# Designing a nanobody against an anti-anti-sigma regulatory factor

The target is an anti-anti-sigma regulatory factor from Sphaerisporangium, possibly a single domain of it.

Target sequence: MTSMVVSSRFVVIGLRGHLGPSTYSALKERLAWALALMLPPRIIVDVSELASARTEGVTVLRNGTDHARAAGGLLLVCGNAAVLGSAEEGGPLDVRSTMGEAIREIALHGGDQGSGQPSG

Starting nanobody, numbered sequentially along the chain: QVQLQESGGGLVQPGGSLRLSCAASGLTSSFYAMSWYRQAPGKERELVATTLSRGDFTQYADSVKGRFTISRDNAKNTVSLQMNSLKPEDTAVYYCNLRAFGGSDLYDYWGQGTQVTVSS

Predicted complex (target, then binder):
């Protein structure tokens, strides 16, 4: 698992190997950190090197996605989202095919709300 | 149920120091992010500092780097913010935030806020 902060614009979390019991704690910790790092949250989870994912791991990503949206931001999943078993665009996960598409989406949505005011 | 107990706010002269504390009770997870946010009159809420309960992930807003230090006491699930060289622009309500997964669910808790006033 890797992470990179891109100049206060967004955070990238790269997932590799298997998302399962041995990696849930690391994912949870990294998402909690990323959701707190900037307001509104602007997060990309890259699954292009992920080989498999179990249901709890996918649920963690979904709840992170919902939380980011509730805070006026975005959490986008990019890469081979079929490994997550729920690749629907517009569903509980916000999926884009490539990192480039995810970055473009963040640029269109993210920077206007730098004040930290919650939506809703 | 998680509860956050904030303390340490008050009135201080420019150049002075204060130490805020936020204690969490009722936690069922050993993984969480604790953060301090602030909201000045007429301004939007902004992140001040964030840290994880474990690991070396700590971040500060540029406006407070070198003056503020976030620290944690894991035995008491307490995060403190040492604020040195205080300036009038640090006047704000300071909020403690805790973000954690319980199982796969994400929980987001806010304190009631504590007033910090820096005036001559």
């Amino acid at each position: 698992m890797t992470s990179m902060v891109v100049s206060s614009r967004f955070v990238v979390i790269g997932l590799r190997g298997h998302l399962g019991p041995s990696t849930y704690s690391a994912l949870k910790e990294r998402l909690a950190w990323a959701l707190a790092l900037m307001l509104p949250p602007r997060i990309i989870v890259d699954v292009s090197e992920l080989a498999s994912a179990r249901t709890e791991g996918v649920t963690v990503l979904r709840n992170g996605t919902d939380h980011a949206r509730a805070a006026g931001g975005l959490l986008l999943v990019c890469g081979n989202a079929a490994v997550l078993g729920s690749a629907e665009e517009g569903g509980p996960l916000d999926v884009r095919s490539t990192m480039g598409e995810a970055i473009r989406e963040i640029a269109l949505h993210g920077g206007d709300q730098g004040s930290g005011q919650p939506s809703g | 149920q998680v509860q956050l107990q904030e303390s340490g706010g008050g009135l201080v002269q420019p150049g002075g120091s204060l130490r805020l504390s936020c204690a969490a009770s009722g936690l069922t997870s050993s993984f969480y992010a604790m953060s301090w946010y602030r909201q000045a009159p007429g301004k939007e809420r902004e992140l001040v500092a964030t840290t994880l309960s474990r690991g070396d992930f700590t971040q500060y807003a540029d406006s407070v780097k070198g003056r503020f230090t976030i620290s944690r006491d894991n035995a008491k699930n307490t995060v403190s913010l040492q604020m040195n060289s205080l300036k009038p622009e640090d006047t704000a309500v300071y909020y403690c935030n805790l973000r954690a997964f319980g199982g796969s669910d994400l929980y987001d808790y806010w304190g009631q806020g504590t007033q910090v006033t820096v005036s001559s």

All structures and binding outcomes here are predictions computed from models of the interface, and none is a measurement.

1. Does G55Y reduce how well the binder holds the target? Yes, the predicted hold is weaker. Gly55, in the binder's CDR2, has no steady target contact, and with tyrosine there the mutant cannot be placed reliably. Glycine allows unusual backbone turns, so the loop may need it for its shape. The starting design stays.

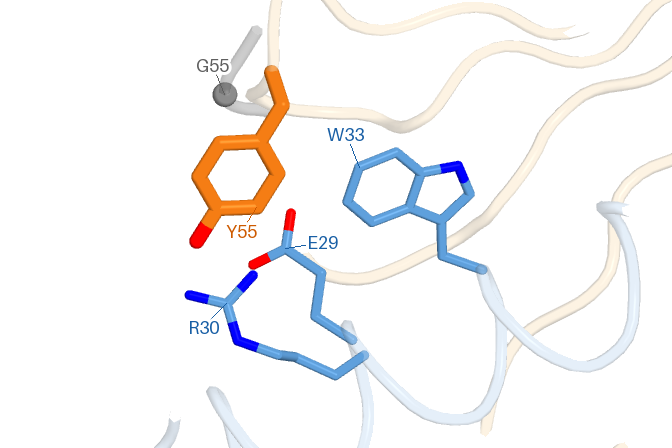
G55Y near target Glu29, Arg30 and Trp33, with the old side chain gray, the new one orange and target residues blue. Each close-up shows one of several predicted models, with close polar atoms joined by dashes; a bond that most other predictions lack is treated as absent in the text.

2. What's the verdict on F31N? Neutral: predicted binding is about the same. Phe31 in CDR1 rests against target Ser25 and Glu29, while the smaller, polar asparagine keeps only Ser25. The binder shifts, and its Asp56 gains a salt bridge to target Arg30, but packing on target Trp33, Leu37 and Leu39 is reduced. Gains and losses seem to cancel, and the replacement is not kept.

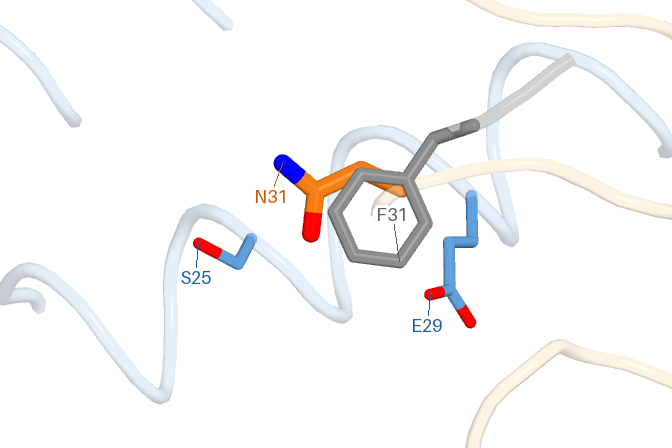
F31N with target Ser25 and Glu29.

3. What does F31I do to the interaction? It tightens the modelled interaction. Isoleucine keeps the contacts with target Ser25 and Glu29 and adds Lys28, while binder Arg54 forms a salt bridge with Glu29. A compact, branched side chain may fit the carbon stems of these charged helix residues better than a flat ring does. This mutant becomes the best design so far.

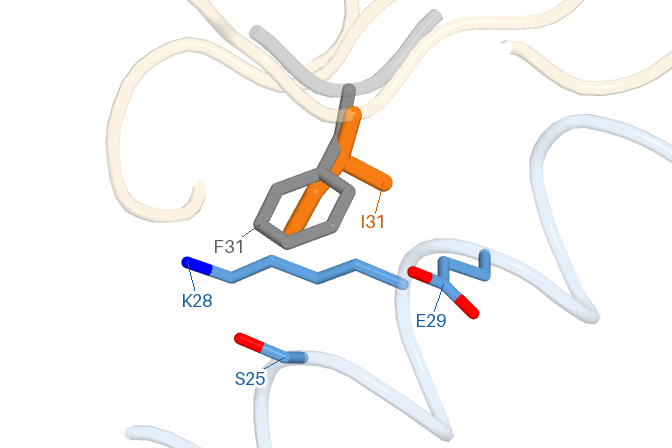
F31I with target Ser25, Lys28 and Glu29.

4. Does L52F make the binder stickier? No, it is predicted to be far less sticky. Phenylalanine at this CDR2 position touches target Glu29 and Trp33, just as leucine does. However, binder Ala33, Thr50 and Phe57 lose their packing on target Ala32, Trp33 and Arg30, respectively. The larger ring probably props its neighbours away from the helix, so Leu52 stays.

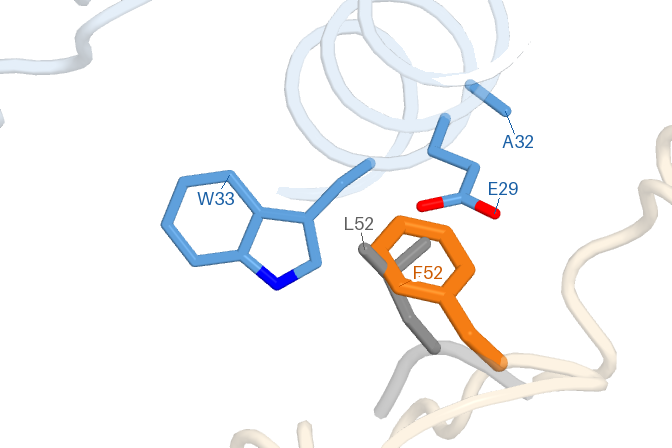
L52F with target Glu29, Ala32 and Trp33.

5. What consequence does I31H have for binding? Predicted binding becomes weaker. Histidine touches target Ser25 and Glu29 but gives up Lys28. Binder Phe57 also leaves target Arg30, and binder Arg99 loses a hydrogen bond to target His67. New contacts with target Trp33 evidently do not compensate. Ile31 is kept, and remains the only residue tried here that packs against Lys28.

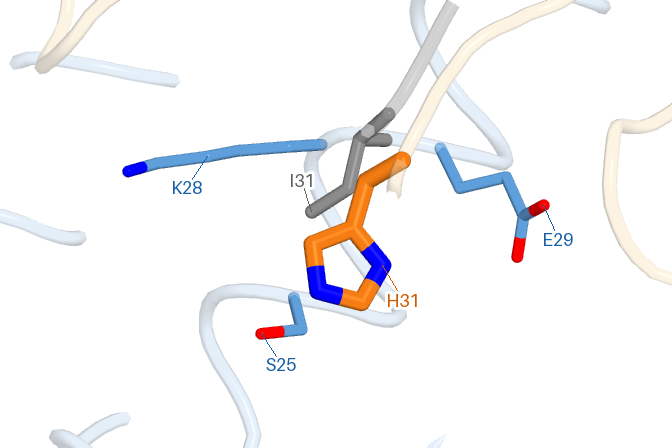
I31H with target Ser25, Lys28 and Glu29.

6. What happens to binding in the G103E mutant? It is predicted to fall sharply. Gly103 in CDR3 hydrogen-bonds through its backbone to target Lys28. Glutamate might seem a natural partner for that lysine, yet the model finds no dependable binding position. A side chain may disturb the loop's close approach, and glycine stays.

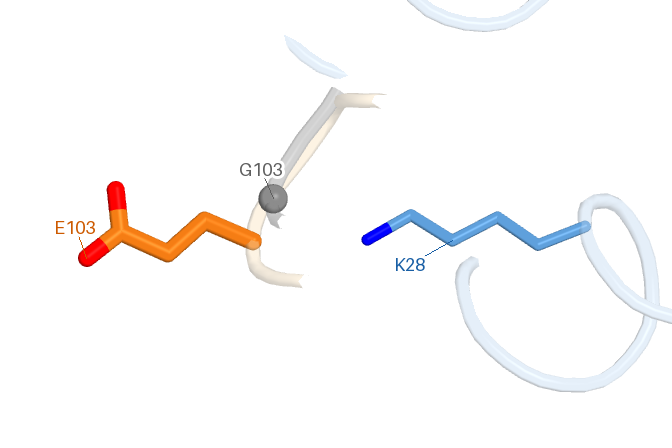
G103E with target Lys28.

7. Does F101L reduce the binder's hold? Yes, the computed hold is greatly reduced. Phe101 in CDR3 lies against target Lys28, Leu31 and Val60, bridging two helices. Leucine is also hydrophobic, but the mutant's placement becomes uncertain. The full ring is probably needed to fill this space, and it is retained.

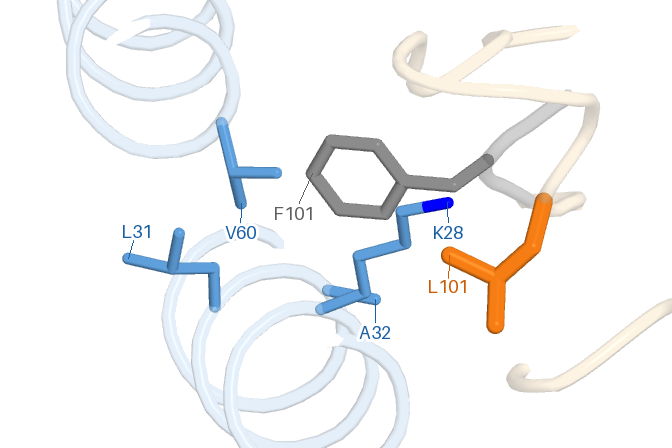
F101L with target Lys28, Leu31, Ala32 and Val60.

8. What's the verdict on L106G? Very unfavourable, with much weaker predicted binding. Leu106 in CDR3 packs against target Leu35 and His67, and without its side chain no convincing complex emerges. Glycine removes hydrophobic surface and makes a loop more flexible, and either effect could matter. Leu106 stays.

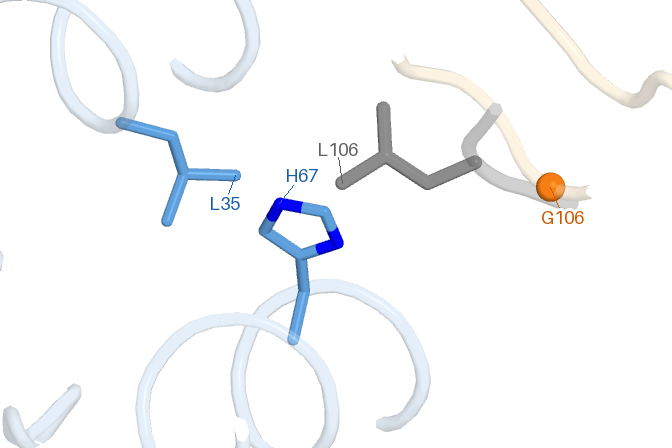
L106G overlaid on the earlier design's pose, with target Leu35 and His67.

9. What does G103T do to the interaction? It greatly loosens the modelled interaction. Where the binder's glycine offers a backbone hydrogen bond to target Lys28, threonine leaves the docking in doubt. Threonine is uncharged and fairly small, so glutamate's charge is unlikely to be the whole problem at this position. The replacement is dropped.

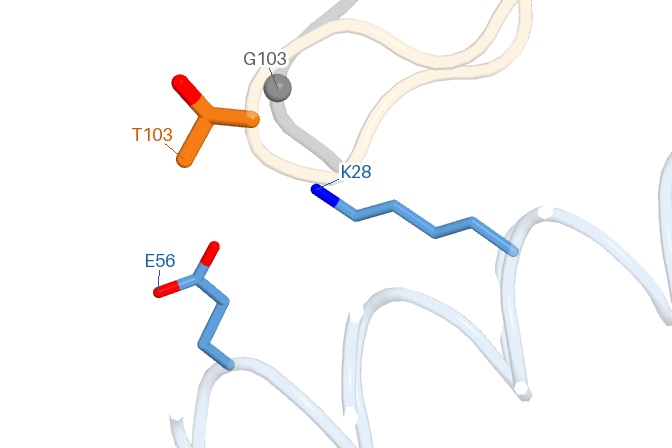
G103T with target Lys28 and Glu56.

10. Does S35D make the binder stickier? No, it is expected to be much less sticky. Ser35 in CDR1 only grazes target Ala36, and the aspartate mutant has no reliable fit. There may be little room for a larger side chain, and alanine offers no partner for a charge. Serine remains.

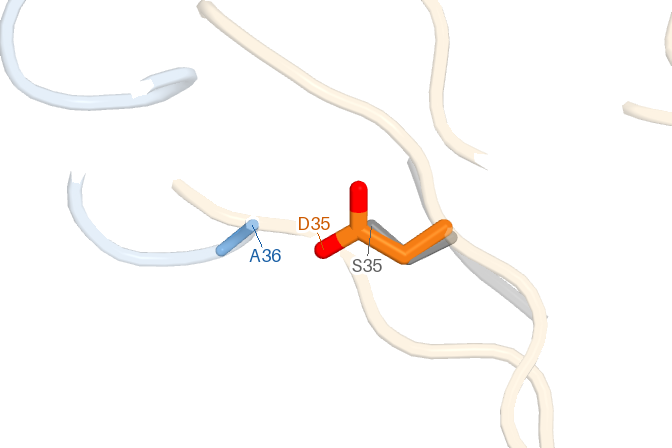
S35D overlaid on the earlier design's pose, with target Ala36.

11. What consequence does T50R have for binding? Computed binding becomes far weaker. Thr50 in CDR2 sits against target Trp33, and with arginine the model cannot settle on a complex. Arginine can stack on tryptophan, but here its length and charge probably suit the hydrophobic surroundings poorly. Thr50 is kept.

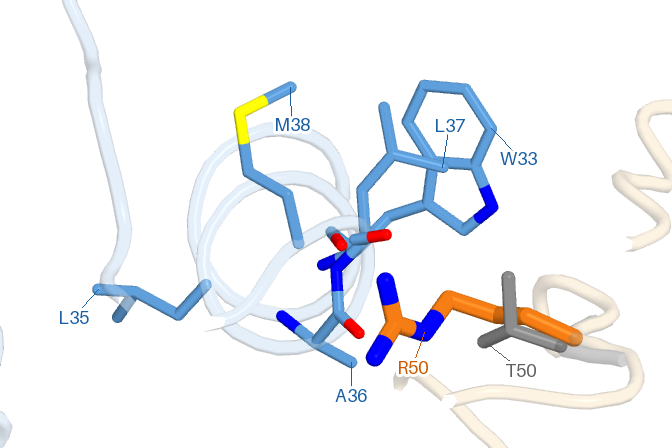
T50R overlaid on the earlier design's pose, with target Trp33, Leu35, Ala36, Leu37 and Met38.

12. What happens to binding in the G103L mutant? It likely drops a long way, according to the model. With leucine in CDR3, there is no trustworthy arrangement in which to look for the backbone bond to target Lys28. A hydrophobic side chain thus fares as poorly as the polar ones, and Gly103 stays.

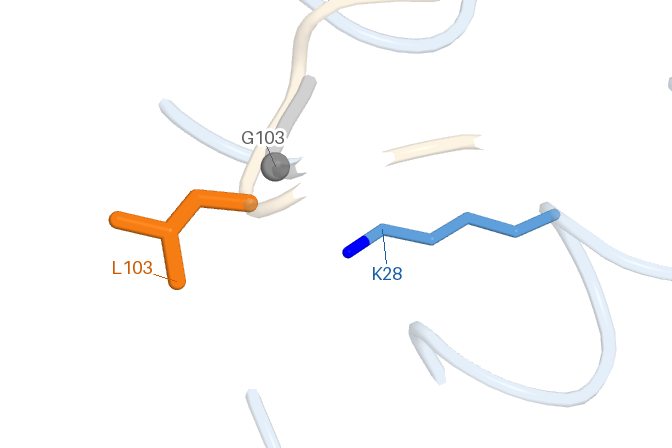
G103L with target Lys28.

13. Does G103H reduce the binder's hold? Yes, the predicted hold is far weaker. Histidine can form hydrogen bonds of its own, but exchanging it for the glycine that binds target Lys28 again leaves the placement unresolved. Since such different side chains share this result, the position probably needs glycine's small size or backbone freedom. Glycine is retained.

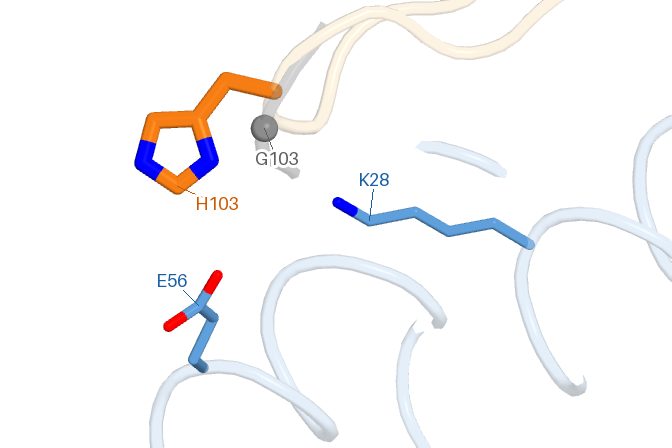
G103H with target Lys28 and Glu56.

14. What's the verdict on D56N? Strongly unfavourable for predicted binding. Asp56 in CDR2 has no steady target contact in the best design so far, yet its neutral counterpart yields no credible complex. The contacts do not explain this, although the charge might support the loop or attract target Arg30 from a distance. Asp56 stays.

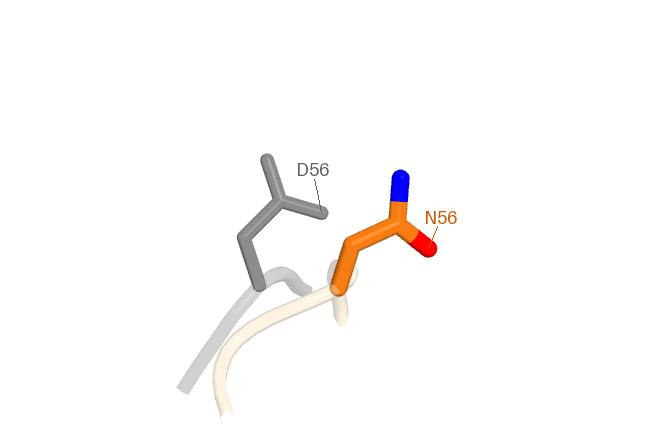
D56N overlaid on the earlier design's pose, with no target residue close enough to be drawn.

15. What does S35L do to the interaction? It loosens the modelled interaction severely. The binder's serine just brushes target Ala36, and leucine could in principle add hydrophobic contact there, but the mutant's position on the target is uncertain. Aspartate and leucine are both larger than serine, which suggests a shortage of space. Ser35 is kept.

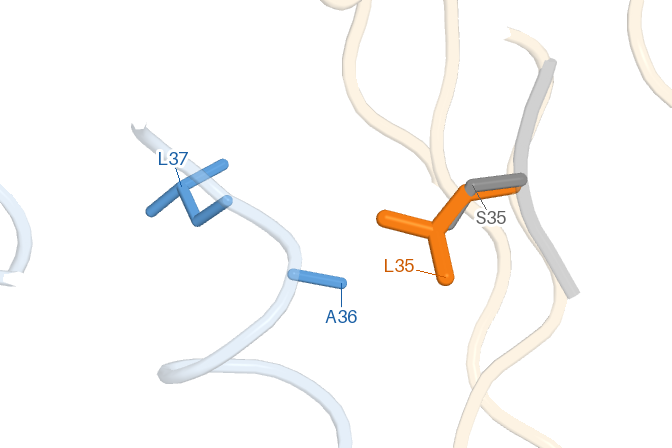
S35L overlaid on the earlier design's pose, with target Ala36 and Leu37.

16. Does R99L make the binder stickier? Yes, it is predicted to be much stickier. Arg99 in CDR3 packs on target Leu35 and Ala36 and hydrogen-bonds to His67 and the Leu35 backbone. Leucine gives up those bonds and lies against target Ala32 and Leu35, while binder Phe101 also gains contact with Ala32. This nonpolar patch seems to reward close packing more than bonds that require tucking away a charge. The mutant becomes the best design so far.

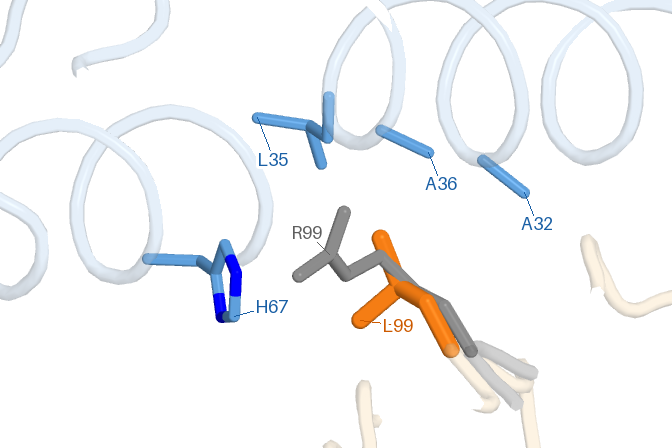
R99L with target Ala32, Leu35, Ala36 and His67.

17. What consequence does T58P have for binding? Predicted binding becomes weaker. Thr58 in CDR2 lightly touches target Trp33, whereas proline makes no steady contact. So small a loss may matter less than proline's rigid backbone, which could disturb the neighbouring binder residues Phe57 and Gln59. The replacement is not kept.

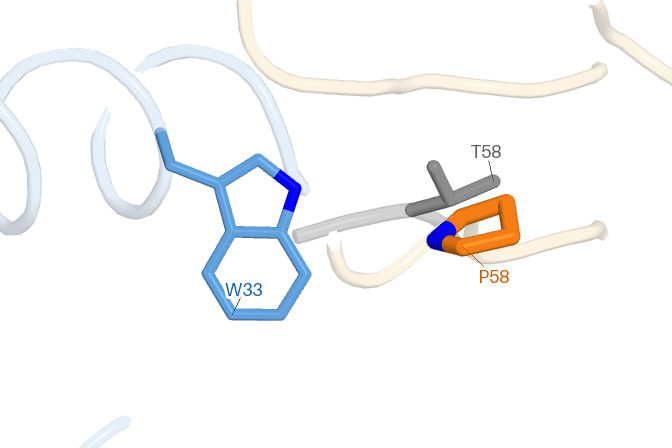
T58P with target Trp33.

The best design overall is F31I/R99L. Its predicted binding is far better than that of the starting nanobody, though confidence in the modelled interface is only moderate.

Final sequence: QVQLQESGGGLVQPGGSLRLSCAASGLTSSIYAMSWYRQAPGKERELVATTLSRGDFTQYADSVKGRFTISRDNAKNTVSLQMNSLKPEDTAVYYCNLLAFGGSDLYDYWGQGTQVTVSS

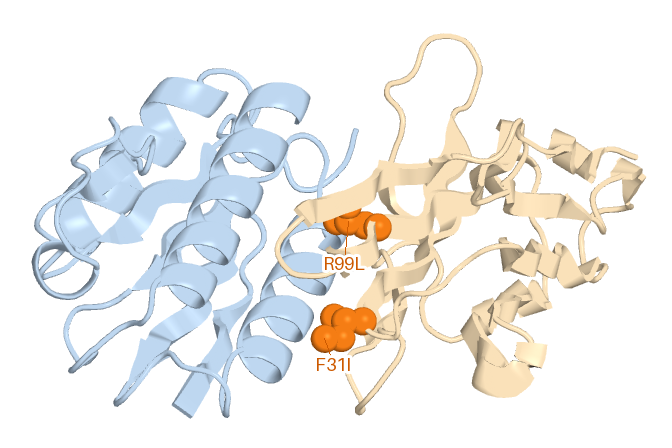
The final complex, with the target pale blue, the binder pale orange and the side chains changed by F31I/R99L as orange spheres.

Against this target, the predictions favor closely fitted nonpolar side chains along the helical stretch from Ser25 to Leu37. Binder position 31 does best with isoleucine, against target Ser25, Lys28 and Glu29. Position 99 prefers leucine to arginine, against target Ala32 and Leu35. Position 101 wants its phenylalanine ring near target Leu31 and Val60, and position 106 its leucine against target Leu35 and His67.

Around target Trp33, the models favor keeping the binder's modestly sized Thr50 and Leu52, with Phe57 and Gln59 completing the patch. Binder Gly103 supplies a backbone hydrogen bond to target Lys28. Binder Ser104 and Asp105 bond to target Asn63, and framework residues cover target Leu37 and Leu39, though no mutant tests those residues.

The predictions argue against giving binder position 103 a side chain, enlarging positions 35, 50 or 52, and shrinking positions 101 or 106. They also favor leaving the binder's Gly55, Asp56 and Thr58 alone, since even residues with little or no target contact can matter to the modelled fit.